Mutating a minibinder against a bacterial oxidase family protein

The target, a bacterial pyridoxamine 5'-phosphate oxidase family protein: MRETMIRLLKESRSCVLATCSRNQPHCSLMAYLTDESGQTVYMITQRGSRKFQNMQENPLVSLLVDTRERGETPHMSPVRALTVYGRFQSLEDGTKREEILRRLLDGHPHLSALAAYPDAEVFAIRLQSFLLLDGVTDAYFENLQ

The starting design, a 94-residue minibinder: GEWEAIDIAVEKNGKRRIVRIEYRNLTPEERRALDAMVAIAEGYMAQIAAQNLSDEEIDALLTDLREDLLTVYSLLVPSPDPDPPITIDVEVEN

The two are predicted to dock like this:
Amino acid sequence: MRETMIRLLKESRSCVLATCSRNQPHCSLMAYLTDESGQTVYMITQRGSRKFQNMQENPLVSLLVDTRERGETPHMSPVRALTVYGRFQSLEDGTKREEILRRLLDGHPHLSALAAYPDAEVFAIRLQSFLLLDGVTDAYFENLQ
Amino acid sequence: GEWEAIDIAVEKNGKRRIVRIEYRNLTPEERRALDAMVAIAEGYMAQIAAQNLSDEEIDALLTDLREDLLTVYSLLVPSPDPDPPITIDVEVEN
């Protein structure tokens, strides 16, 4: 089951990122890169964004990935929804940051404009657990820690 | 061709903030993306006008808006030109 959840995460190109500060949730549509182990995702934002400010105050986040828009007819395919619980982590190593950025831009070329902003910041989310809804009738939970 | 501009503005807390979208030589697909980007910017400005937000909160939301505009463009124009015909800037006037 863990491998199925990681594969779903790796196959998806975007997710909803949920962040929160002062009891106010905020959702953002995010491109991301999943590491090979499926235990970390990487993203890029601006340090001045609300999502980034939320994560500085409260590093606990959630991601949502679902299969509704995978080019299949919605009524002809099972729908899966993967909730990922995780924690913001800054990237301290400049060499690793540059490598991750290159891979992000390879998979998401539109991010080149974002990466050019002076306050652009590549960051990590360390994944803590998965909750998969499969066909919306079955649920599977996986703890990564 | 020459660059054209659309300014989407809000006045709040005694300050005027402008999202400026500049564009040129758009294909029909890129024109549809521009229209969507303008609609999104107008939605953010309506939210800012309606809510009791500090200047810091407004500036953070407009930063998120800039990221959303780039995302929407990529969803509607999946093979982007290496020399993109649309640019986005956010300004604050006192």
């Amino acid at each position: 089951m863990r491998e199925t959840m990681i594969r779903l995460l790796k196959e998806s190109r975007s997710c909803v990122l949920a962040t929160c500060s002062r009891n106010q949730p905020h959702c953002s549509l995010m491109a991301y890169l999943t590491d090979e182990s499926g235990q970390t995702v990487y993203m890029i934002t601006q340090r001045g964004s609300r999502k980034f400010q939320n994560m500085q105050e409260n590093p606990l986040v959630s991601l949502l990935v679902d299969t509704r828009e995978r080019g299949e007819t919605p009524h002809m395919s099972p729908v899966r929804a993967l909730t990922v619980y995780g924690r913001f982590q800054s990237l301290e190593d400049g060499t690793k940051r540059e490598e991750i950025l290159r891979r992000l831009l390879d998979g998401h070329p539109h991010l080149s404009a974002l990466a050019a902003y002076p306050d652009a910041e590549v960051f990590a989310i360390r994944l803590q657990s998965f909750l998969l809804l499969d066909g919306v009738t079955d649920a599977y939970f996986e703890n990564l820690q | 061709g020459e660059w054209e501009a659309i300014d989407i503005a809000v006045e709040k807390n005694g300050k005027r903030r402008i999202v400026r979208i500049e564009y040129r030589n758009l294909t029909p697909e890129e024109r549809r993306a521009l229209d969507a980007m303008v609609a999104i910017a107008e939605g953010y400005m309506a939210q800012i006008a309606a809510q009791n937000l500090s200047d810091e909160e407004i500036d953070a939301l407009l930063t998120d808006l800039r990221e959303d505009l780039l995302t929407v463009y990529s969803l509607l124009v999946p093979s982007p030109d290496p020399d993109p015909p649309i640019t986005i800037d956010v300004e604050v006037e006192n």

The binder's second helix lay across the target, meeting a polar patch (H26, T45, Q46, R50 and K51) at one end and L29, H110 and L114 farther along. All structures and outcomes here are model predictions, untested by experiment. Each mutant was compared with the working design, the best one up to that point.

The first mutant combined T63P, E67Y, L70P and S74T. T63 had rested on the target's Q46, G48 and S49, E67 had bonded to T45, Q46 and K51, L70 had touched A113 and L114, and S74 had met H110. Per the model, recognition was severely impaired. No reliable pose emerged, plausibly because two prolines disrupted the helix.

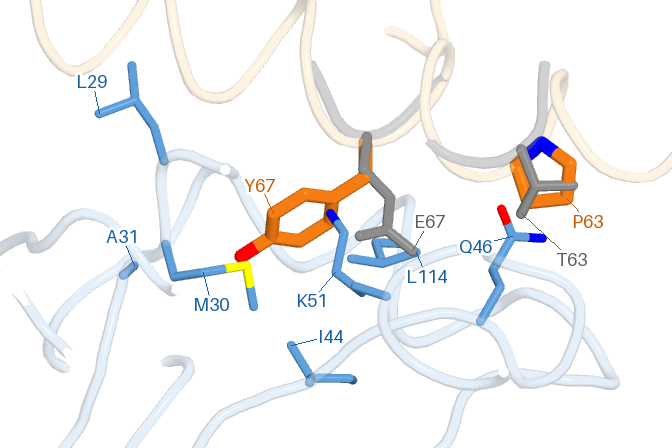
E67Y and T63P near target Q46, K51 and L114, with old side chains gray, new ones orange and target residues blue. Only one of the repeated predictions is pictured each time, with dashes for its possible hydrogen bonds; the text goes by what most predictions agree on, which may be fewer bonds.

Next came D64R, E67A, S74A and L75M. D64 and E67 had formed salt bridges with the target's K51, S74 had touched H110, and L75 had grazed L29. This variant was predicted to bind far less tightly. Its placement was uncertain, and replacing both acids while bringing an arginine toward a positive patch may explain why.

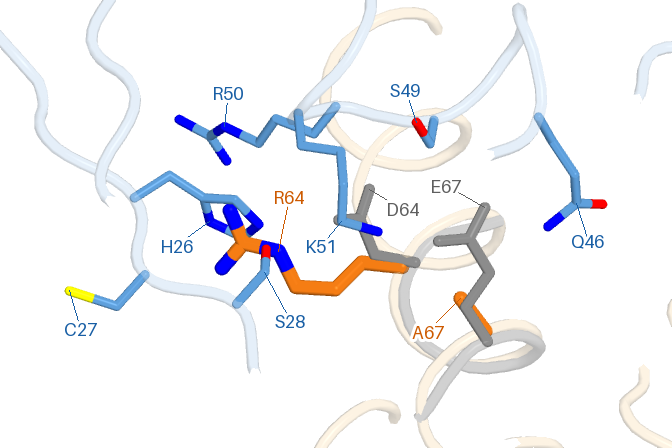
D64R and E67A, overlaid on the earlier pose, near target H26, R50 and K51.

L61M, D64Q, L70N and T71V changed residues that had contacted the target's R50, K51, L114 and L29, respectively. The result was a much looser binder in the model. It found no convincing pose, perhaps for want of D64's charge or L70's hydrophobic surface.

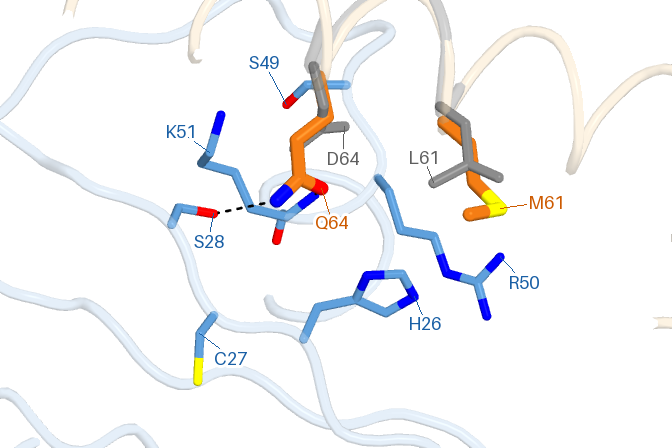
D64Q and L61M near target H26, R50 and K51.

R66W, L70Y and T71V followed. R66 had hydrogen-bonded to the target's Q46 and leaned on Y117, with L70 on A113 and L114, and T71 on L29. The prediction was a wash. W66 covered target A113, L114 and Y117, Y70 kept A113, and V71 kept L29, so aromatic packing may have offset the lost bond.

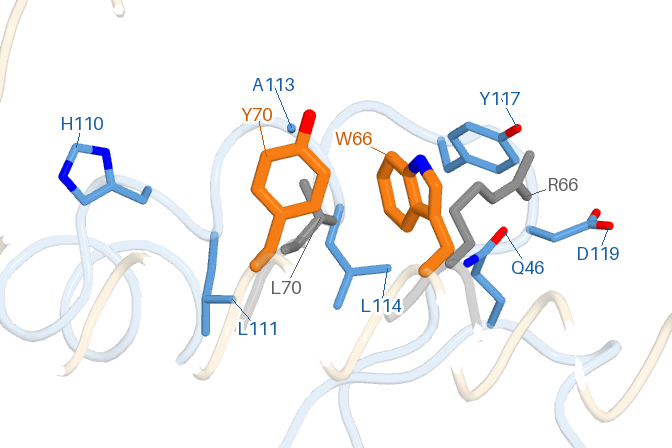
R66W and L70Y near target A113, L114 and Y117.

R66N alone shortened the side chain that had reached the target's Q46 and Y117. It was expected to roughly equal the working design. Asparagine hydrogen-bonded to Y117, suggesting that the positive charge was dispensable.

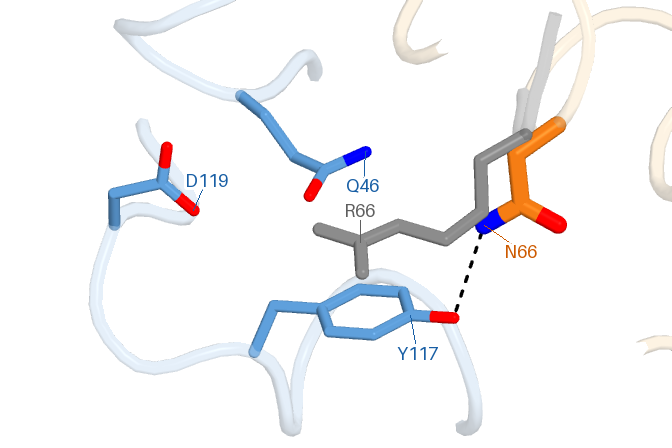
R66N near target Q46 and Y117.

A60E, L61Y, E67S and L75F replaced two residues on the target's R50, the glutamate bonded to T45, Q46 and K51, and the leucine skimming L29. Per the model, they probably impaired recognition. E60 gained a salt bridge to target R50, Y61 reached H26, and F75 spread over R13, S14, L29, M30, A31 and H108. S67, however, lost the glutamate's bonds, which may have outweighed those gains.

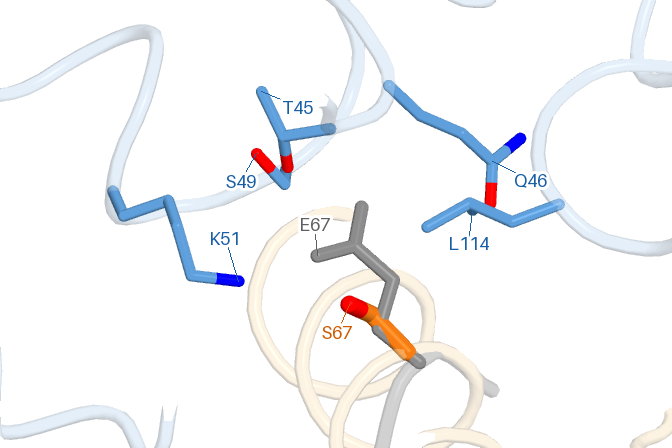
E67S near target T45, Q46 and K51.

S74T added a methyl group to the residue lying against the target's H110. Predicted binding stayed about the same. Threonine kept that contact, and small gains nearby came with losses at target Q46.

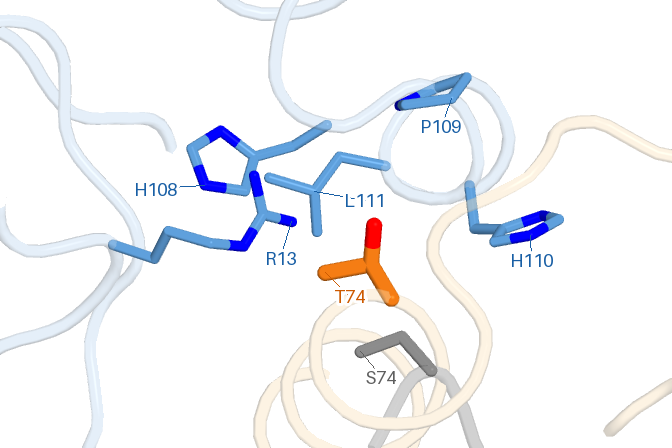
S74T near target H108 and H110.

D59R, A60S, E67N and L75F came next. D59 had made no lasting contact, A60 had touched the target's R50, E67 had bonded to T45, Q46 and K51, and L75 had brushed L29. The modelled binder was about as tight as the working design. S60 hydrogen-bonded to target R50, F75 again packed broadly, and N67 kept the bonds to T45 and Q46 without a salt bridge. Compared with the serine mutant, this hinted that hydrogen bonding at 67 mattered more than charge.

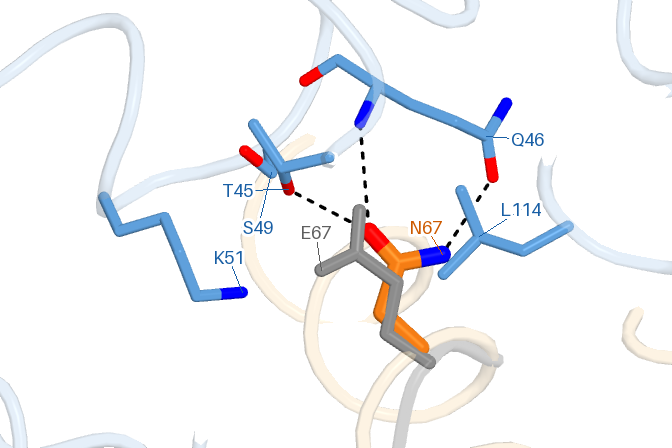
E67N near target T45, Q46 and L114.

T71G removed the side chain resting on the target's L29. The computed effect was negligible. Glycine lost the contact, which had apparently contributed little.

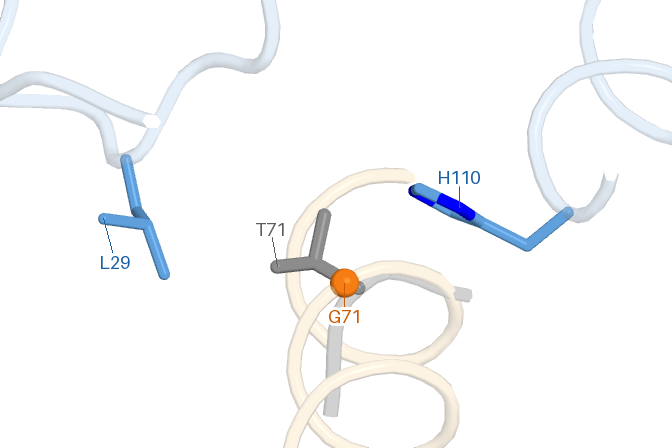
T71G near target L29 and H110.

D64F replaced the aspartate that had hydrogen-bonded to the target's H26 and R50 backbone and paired with K51. It was expected to fall far short of the working design. The model could not place it reliably. Like arginine and glutamine before it, phenylalanine was larger and lacked the negative charge, but this time no other mutation could share the blame.

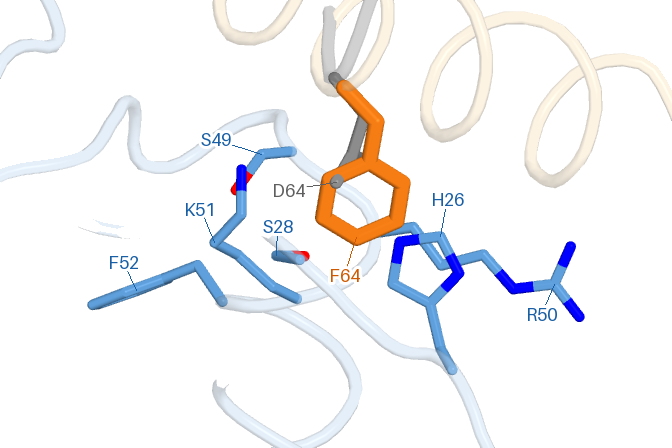
D64F, overlaid on the earlier pose, near target H26, R50 and K51.

T63L changed the residue lying on the target's Q46, G48 and S49. Per the model, it probably enhanced recognition, and it became the working design. Leucine touched the same residues, so the contacts did not explain the gain. A snugger fit or leucine's stronger preference for helices could have helped.

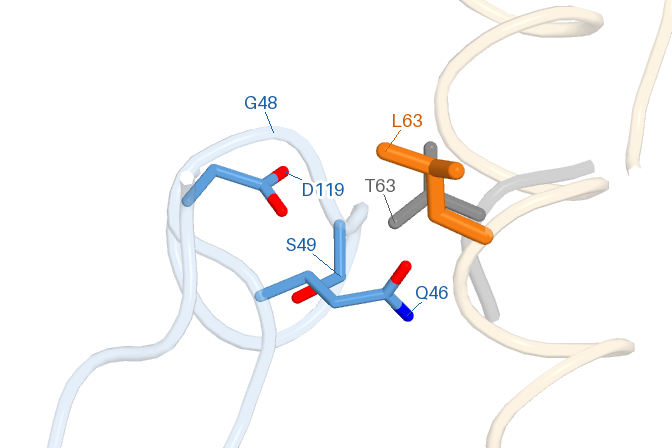
T63L near target Q46, G48 and S49.

L70K put a charge where leucine had covered the target's A113 and L114. The variant was predicted to bind far less tightly. Lysine only grazed target H110, and the binder's L63 and E67 lost hydrogen bonds to Q46. Since tyrosine had been tolerated, this spot seemed to prefer an uncharged, largely hydrophobic side chain.

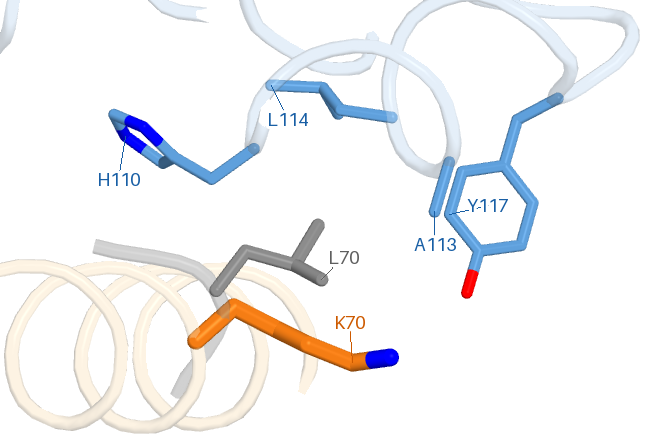
L70K near target H110, A113 and L114.

L63P revisited the position on the target's Q46, G48 and S49. The model gave a looser binder. Proline kept those contacts, but the binder's D64 lost its bond to target H26, possibly reflecting a distorted helix.

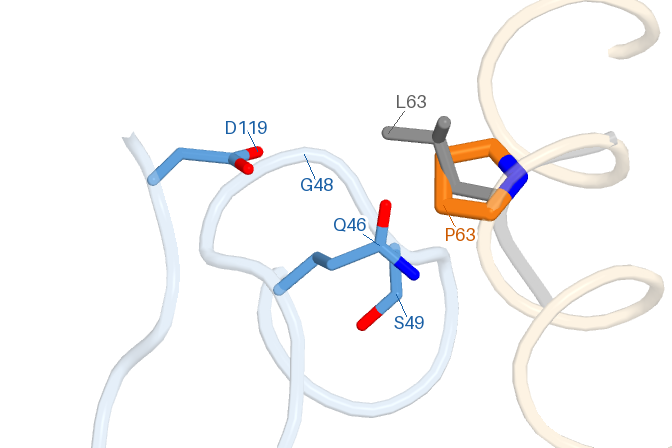
L63P near target Q46, G48 and S49.

R66L replaced the arginine that had met the target's Q46 and Y117. The prediction was a probable impairment. Leucine kept only the packing on Y117, perhaps suffering because it offered neither asparagine's hydrogen bond nor tryptophan's broad surface.

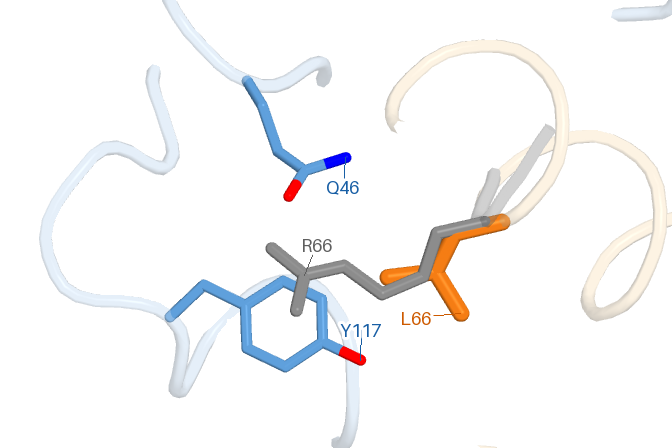
R66L near target Q46 and Y117.

E67Q, L75I and V77A arrived together. E67 had bonded to the target's T45, Q46 and K51, L75 had skimmed L29, and V77, in the loop beyond the helix, had no stable contact. The mutant was expected to surpass the working design, and took its place. Q67 hydrogen-bonded to target T45, K51 and the I44 backbone while packing on M30 and L114. I75 made only light contacts, and A77's backbone bonded to target H110. Glutamine's ability to both donate and accept hydrogen bonds may have helped, though no mutation was isolated.

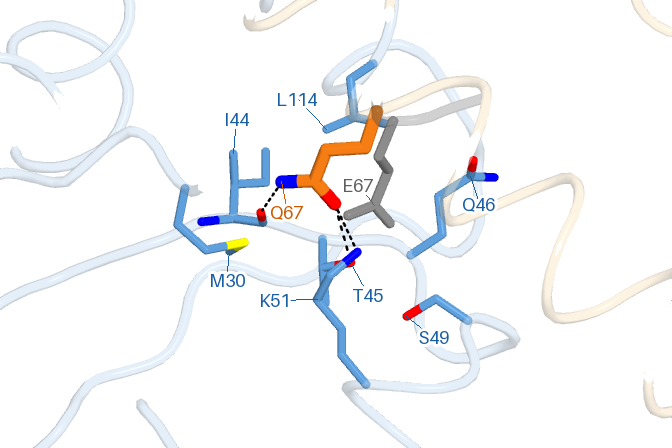
E67Q near target M30, I44, T45 and K51.

E30I, T71V and I75L followed. The binder's E30 had sat off the interface in the first helix, T71 had touched the target's L29, and I75 had brushed R13, S14 and L29. Per the model, recognition probably suffered. V71 kept L29 and L75 packed on R13 and S14, while the binder's S74 lost a bond to the target's H110 backbone. These contacts gave no clear explanation.

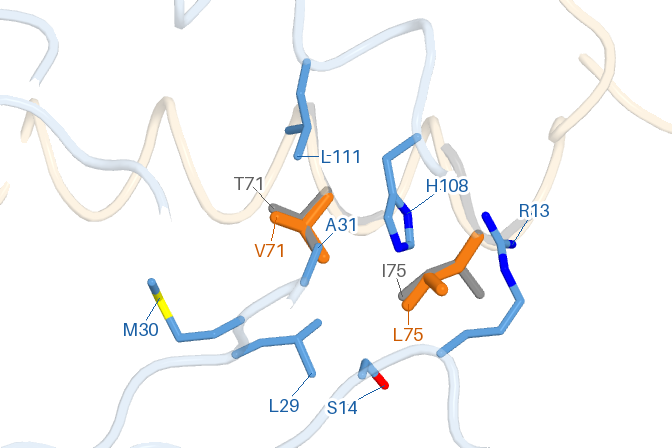
T71V and I75L near target R13, S14 and L29.

E22R, T71V, Y73F and I75L paired the same two changes, facing the target's L29, R13 and S14, with different partners. E22 had lain on a strand without touching the target, and Y73 had rested on target H110. This variant was predicted to bind more tightly and became the working design. F73 stayed on H110, the binder's D64 regained a bond to target H26, and D68 bonded to the L29 backbone. S74 again lost its backbone bond, and L70 left target A113. The contrast with the previous mutant pointed to E22R, Y73F or the absence of E30I, without separating them.

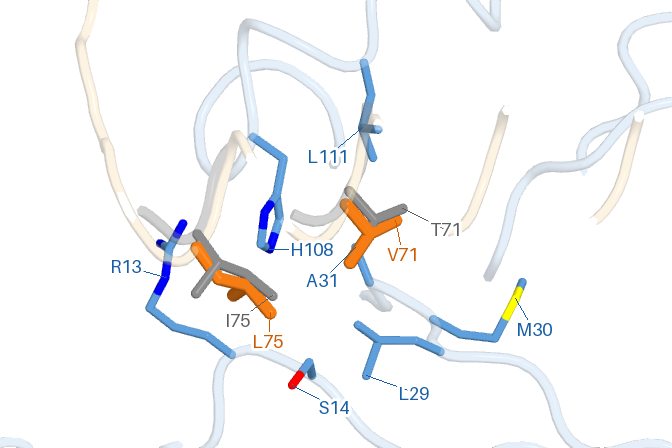
T71V and I75L near target R13, S14, L29 and H108.

That mutant was the best overall, with a confident pose and far better predicted binding than the start. It carried E22R, T63L, E67Q, T71V, Y73F and V77A, with position 75 back at leucine.

The final sequence: GEWEAIDIAVEKNGKRRIVRIRYRNLTPEERRALDAMVAIAEGYMAQIAAQNLSDEEIDALLLDLRQDLLVVFSLLAPSPDPDPPITIDVEVEN

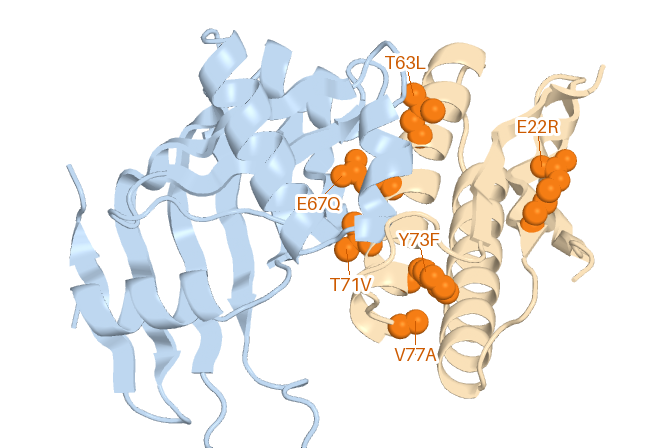
The final complex, with the target pale blue, the binder pale orange and side chains that differ from the start as orange spheres.

The predictions favored an intact helix anchored by aspartate at binder position 64, facing the target's H26, R50 and K51. Position 67 suited a side chain long enough to hydrogen-bond around target T45, with glutamine in the best design. Leucine was preferred at 63, and 66 accepted a hydrogen bonder or, alongside other changes, a large aromatic near target Y117. Position 70 favored hydrophobic character, although its packing had faded in the final pose. Positions 71 and 74 tolerated small changes, while F73 and the following loop held target H110. The changes to avoid, by these predictions, were replacing D64, putting proline in the helix, lysine at 70 or leucine at 66, and probably shrinking 67 to serine or alanine.